The target was the small subunit of 3-isopropylmalate dehydratase, or possibly one domain of it: MARVWVFDNNISTDDIIAGRYLPKFEASKDPSWLAAHVMENIAPSFASKVGKGNVIVAGRNFGCGSSREEAPIALKAAGISAVVAESFARIFYRNSINRGLLVLTCRSVRKNFKSGDNIEINMKNGIVRNRSINKVFKFEPLPNFILNILNAGGLVRHLKQTIGKKNR

The starting design was an 81-residue minibinder: MDDRDEEEIIRLFNELIDIQLFEAEFADEDEETIRRAIRIRDQRRERFAARMYRLRDRLPDRPELRDVLDELAEEFDRPSR

This is the structural model for those sequences.
Amino acid sequence: MARVWVFDNNISTDDIIAGRYLPKFEASKDPSWLAAHVMENIAPSFASKVGKGNVIVAGRNFGCGSSREEAPIALKAAGISAVVAESFARIFYRNSINRGLLVLTCRSVRKNFKSGDNIEINMKNGIVRNRSINKVFKFEPLPNFILNILNAGGLVRHLKQTIGKKNR
Amino acid sequence: MDDRDEEEIIRLFNELIDIQLFEAEFADEDEETIRRAIRIRDQRRERFAARMYRLRDRLPDRPELRDVLDELAEEFDRPSR
């Protein structure tokens, strides 16, 4: 079981990781720098309290705003195992998959979770369960090629794995 | 390793992801809007297929990249829905 962090609609990439932290990340390539400041402007205690395997539940249009690959990098580096949202901004969804962050589209999920609730995600059956209230919700299935990218930890890793296996 | 071929493969994966997002966007719309969306999706799928098969035909001596393109082709050929 994993702890849930609930956010509302229209959480922007700037809300996820403020632009002031990007130049140092670009120089160092250290994801832990981003993780230390993730969600700082809208949830100041998030980075210090989030645990490995925690899950974000959010409303519509998660990841809106500017295209910012640092946003899924920051979430993953902080230990977030999945974002379950009612919908995602297109570019954030693609960037999350490419960086190996699990993103699940699940209608009506936002109002059925409170921060601190326990969640279970069953990828085989396509469901999420709020263990704190014993309710089950279906998420939109992910095509196999997306699952392969996520399981490899991102698109570049997926390609390197496939290419590396054949270069013998 | 030819980074340009790997970059094109990355672009192909991203385009297929974007086509998936486009299809889902119109699931709850009216019939006329769905028909229009289907035409746009089909045009994007045609362009994707042309790019993918052209790259695959260029790479007869690169079996590692061919296997990646076979993964894309398998997903592309999967029945809709």

The site on the target was largely helical. Y93, I97, F145, I146, I149, L155, L159 and I163 formed a hydrophobic surface, with the positively charged R90, R94 and R107 alongside. Helix 1 of the binder supplied most of the contacts, while helix 3 met the stretch from F145 to K166. Throughout, residues numbered up to 81 belong to the binder, and higher numbers to the target.

All structures and binding effects described here were computed, not measured. Each trial was built on and compared with the best design so far, called the parent sequence.

The first trial combined F13N and L21I, which were predicted to make binding weaker. F13 had rested against the target's F145, I149 and L155, and L21 against R90 and Y93. The variant could not be placed reliably on the target, so its contacts were unknown. A small, polar asparagine was probably a poor substitute for an aromatic ring among hydrophobic neighbours, although isoleucine's different branching may also have mattered. Neither replacement was kept.

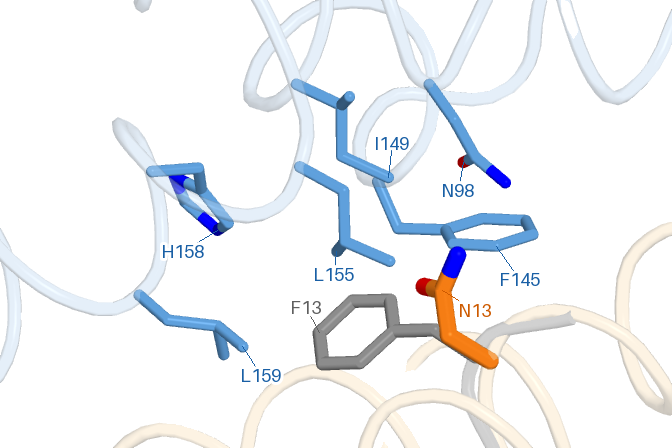
F13N is shown with the old side chain in gray, the new one in orange, and target residues including F145, I149 and L155 in blue. Throughout, dashed lines are the polar contacts of just the one model drawn; the text counts only contacts that most of the models share.

The predicted affinity conferred by E75Y roughly equalled that of the parent sequence. On helix 3, the glutamate had touched the target's F145, and the tyrosine reached both F145 and P143. Aromatic rings often sit well against proline, but the wider contact brought no clear benefit, and E75 stayed.

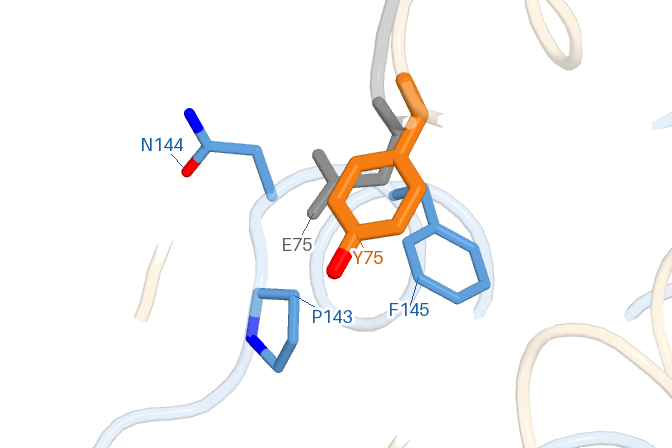
E75Y is shown with target residues P143, N144 and F145.

As a result of I9M, computed affinity held about level. Both side chains reached from helix 1 to the target's L159. Flexible methionine apparently did the same hydrophobic job as branched isoleucine, so the parent sequence was unchanged.

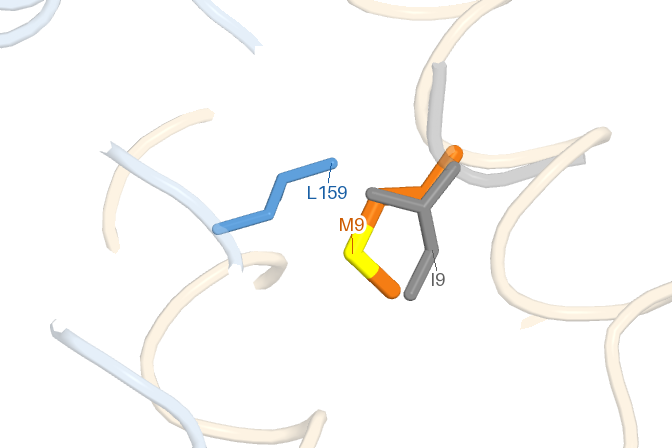
I9M appears beside target residue L159.

With E71R introduced, the binder's modelled affinity stayed about the same. The glutamate on helix 3 had formed hydrogen bonds with the target's N148 and H158, whereas arginine found no lasting partner. Those bonds may have been worth little overall, as is common when water competes for the same polar groups. E71 was retained.

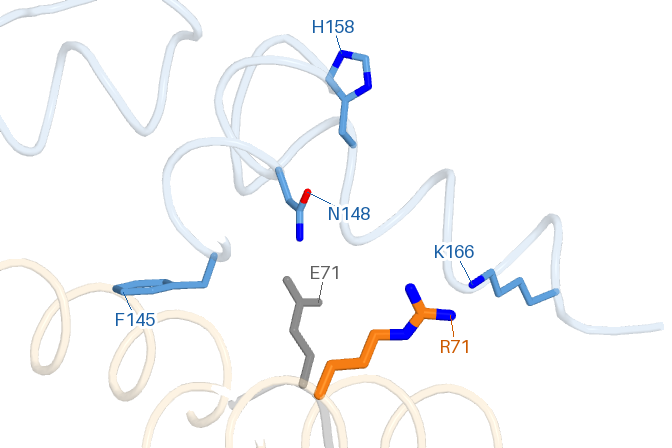
E71R is drawn with target residues F145, N148, H158 and K166.

For I17Y together with D67E, the predicted binding outlook was negative. I17 had nestled among the target's Y93, R94, I97, F145 and I146, while D67 on helix 3 had formed a salt bridge with K166. No dependable bound structure emerged. Since D67E preserved the charge, crowding by the bulky tyrosine seemed the likelier cause, but the trial did not separate the two. Both were discarded.

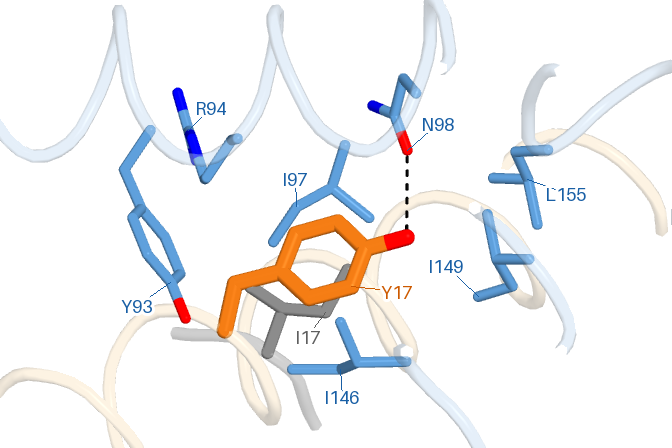
I17Y is shown among target residues including Y93, R94, I97 and I146.

F13Y was predicted to make binding much stronger. Tyrosine preserved the ring's contacts with the target's F145, I149 and L155 and extended them to H158 and L159. Helix 3 also engaged differently: E64 gained a backbone-to-backbone hydrogen bond with the target's G164, E71 settled against F145, and E75 hydrogen-bonded to the F145 backbone, while D67 lost its salt bridge with K166.

The added hydroxyl had no hydrogen bond of its own to the target. The benefit therefore plausibly came from a slightly longer side chain filling the site more fully, along with the adjustments in helix 3. F13Y entered the parent sequence.

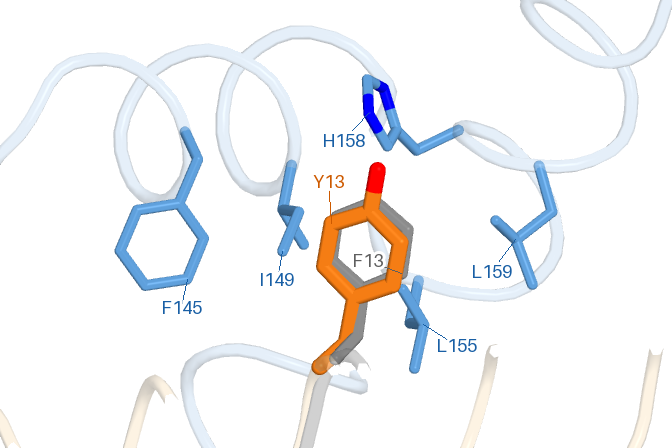
F13Y is shown with target residues F145, I149, L155, H158 and L159.

The affinity expected from V68S trailed far behind that of the new parent sequence. Valine on helix 3 had lain against the target's T162 and I163, and the serine variant had no trustworthy placement. Serine is smaller and polar, so it probably removed hydrophobic support from this part of the interface. V68 remained.

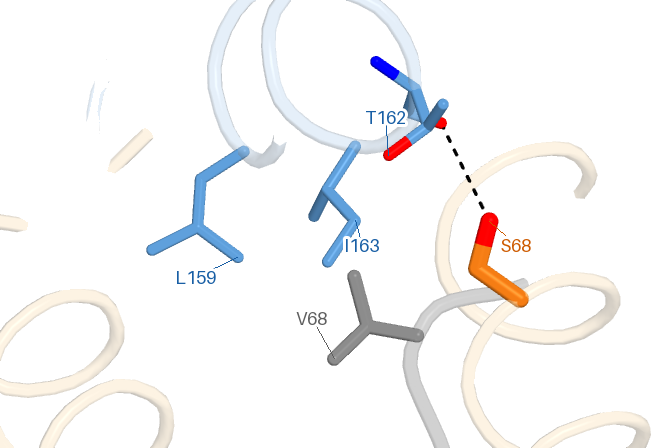
V68S appears with target residues L159, T162 and I163.

As a result of Y13W and E71K together, predicted affinity decreased sharply. Y13 had fitted among the target's F145, I149, L155, H158 and L159, while E71 had touched F145 and hydrogen-bonded to N148 and H158. The new complex was too uncertain to interpret. Tryptophan's double ring may have been too large, especially as a positive charge at position 71 had been tolerated earlier. That tolerance predated F13Y, however, so lysine could have shared the blame. Neither was adopted.

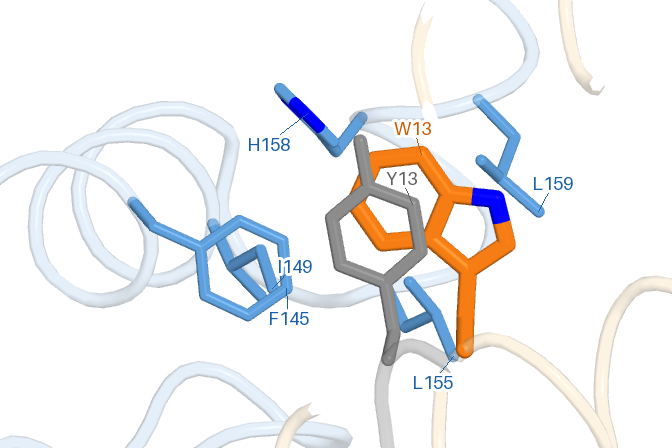
Y13W is drawn with target residues F145, I149, L155, H158 and L159.

With L16F and E25A introduced into helix 1, computed affinity fell steeply. Phenylalanine met the target's F145 as leucine had, but alanine gave up the salt bridge to R90. Elsewhere, I17 lost contact with Y93 and I146, and I10 with L159, although D67 now touched K166 and L72 reached F145. The missing charge pair, a larger ring displacing the helix, or both could have been responsible. The pair was dropped.

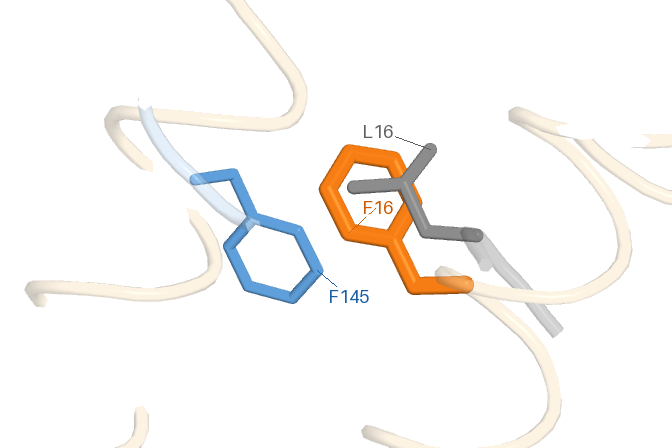
L16F is shown beside target residue F145.

The computed binding outlook for L72A was strongly negative. This helix 3 leucine had no persistent contact with the target, and the variant gave no reliable complex, so direct contacts did not explain the result. Leucine may have supported the binder's own helical packing in a way that the much smaller alanine could not. L72 was kept.

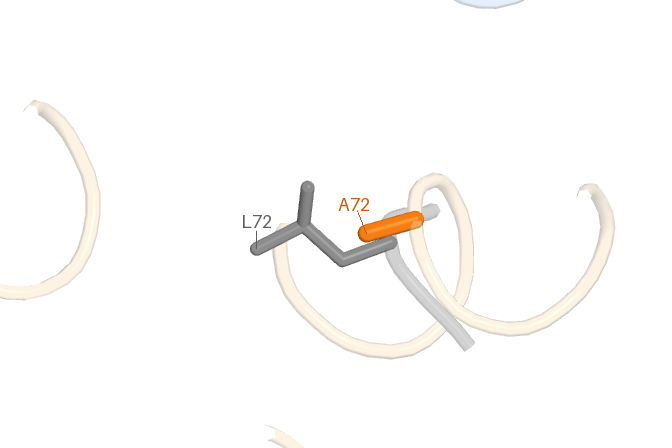
L72A is shown with no target residue near enough to draw.

A24I made predicted binding stronger. Alanine on helix 1 had only grazed the target's E140. Isoleucine pressed against both T105 and E140, and a backbone hydrogen bond linked the position to R107. The larger hydrophobic side chain probably filled space that alanine had left empty. A24I joined F13Y in the parent sequence.

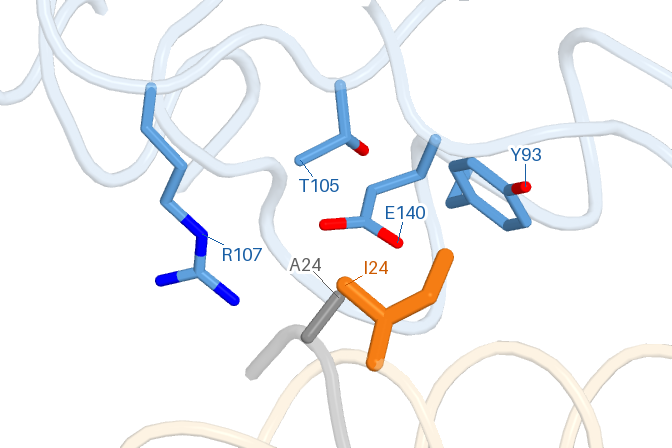
A24I appears with target residues Y93, T105, R107 and E140.

The modelled affinity conferred by N14E fell far short of that of the parent sequence. Like asparagine, glutamate lay against the target's R94 and hydrogen-bonded to N98, so the local contacts offered no explanation. Elsewhere, the hydrogen bonds from Q20 to Y93 and from I24 to R107 disappeared, as did E6's contact with I163, while D67 gained a contact with K166. The longer, charged side chain may have shifted the seating of helix 1. N14 stayed.

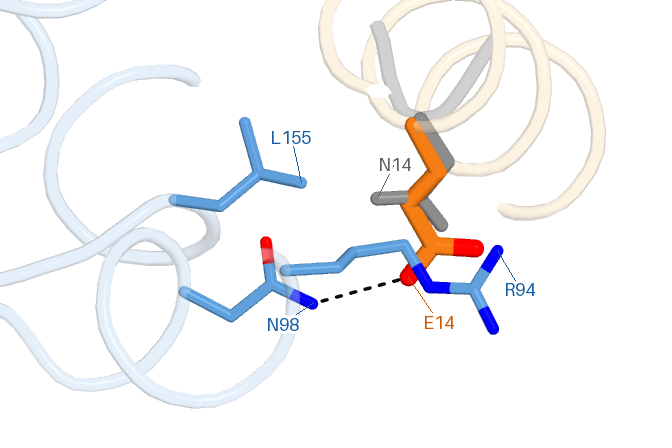
N14E is drawn with target residues R94, N98 and L155.

As a result of I17T and D28E, expected affinity decreased. Threonine still touched the target's R94 and I146 but no longer reached Y93, I97 or F145. E28 preserved the salt bridge to R107 while bringing its negative charge close to the target's E140. Along helix 1, D18 and L21 gained contacts as E6 and I10 lost theirs. Reduced hydrophobic burial and charge repulsion were both plausible causes, and neither replacement went forward.

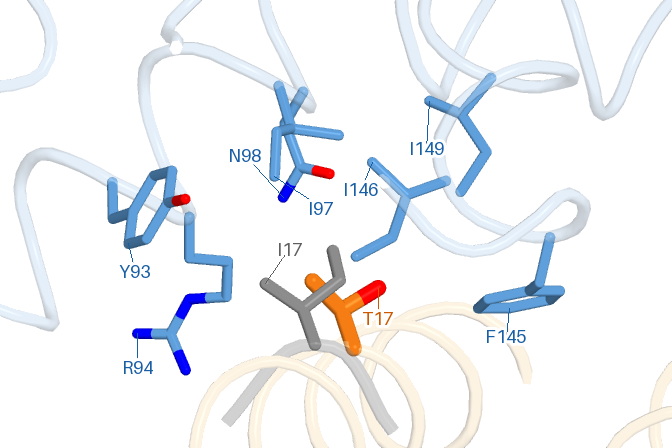
I17T is shown among target residues including Y93, R94, I97, F145 and I146.

With A27K and E64G introduced, the binder's predicted affinity rose. A27 on helix 1 had lacked a stable partner, whereas lysine formed a salt bridge with the target's E140. On helix 3, E64 had touched I163 and G164 and shared a backbone hydrogen bond with the latter, while glycine merely brushed T162 and I163. M1 replaced E6 against I163, and V68 gained a contact with L159 as I10 lost one. The new charge pair was an appealing explanation, but glycine's flexibility may also have helped, and neither replacement was tested alone. Both were carried forward.

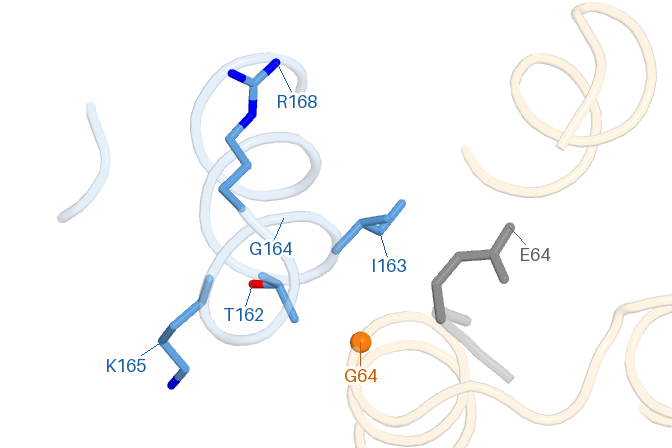
E64G appears with target residues including T162, I163 and G164.

When L72A was tried in this parent sequence, the predicted binding outlook was strongly negative. Neither leucine nor alanine made sustained contact with the target, and the only contact lost was between M1 and I163. That seemed too little to explain so large an effect, again suggesting a role for L72 within the binder's fold. The replacement was rejected.

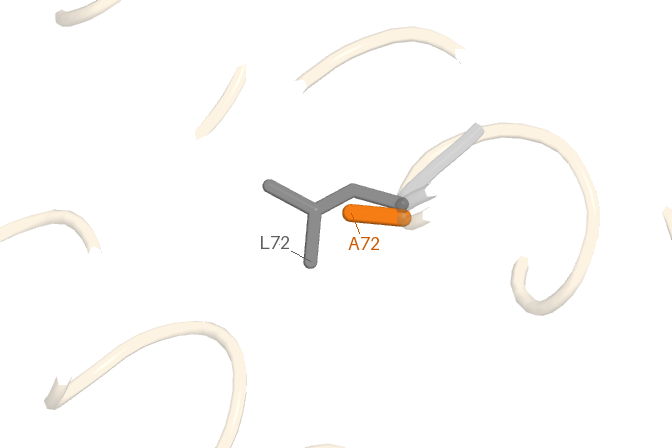
L72A is drawn without target residues, as none lay close enough.

The best design carried F13Y, A24I, A27K and E64G, had a confidently modelled interface, and was predicted to bind far better than the starting design: MDDRDEEEIIRLYNELIDIQLFEIEFKDEDEETIRRAIRIRDQRRERFAARMYRLRDRLPDRPGLRDVLDELAEEFDRPSR

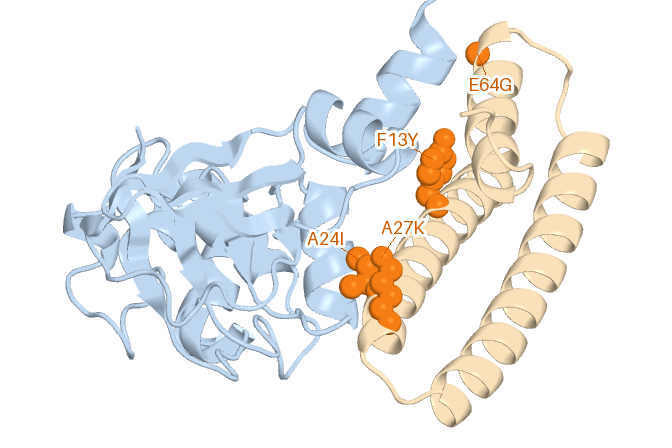
The whole final complex is shown with the target in pale blue, the binder in pale orange, and the side chains that differ from the start as orange spheres.

Overall, the predictions favored a closely fitted hydrophobic face on helix 1: tyrosine at 13 against the target's F145, I149, L155 and L159, isoleucine at 17 among Y93, I97, F145 and I146, and isoleucine at 24 against T105 and E140. Around it, the best design had a neutral asparagine at 14 bonded to N98, acidic residues at 18, 25 and 28 paired with R94, R90 and R107, and a lysine at 27 facing E140, which arrived together with glycine at 64. On helix 3, the predictions favored hydrophobic side chains, valine at 68 against the target and leucine at 72, probably for internal support. Positions 9, 71 and 75 tolerated the single replacements tried.

The clearest changes to avoid, by these predictions, were glutamate at 14, serine at 68 and alanine at 72. Evidence from paired replacements, which was less specific, also argued against asparagine or tryptophan at 13, tyrosine or threonine at 17, and enlarging position 16 while removing the acid at 25.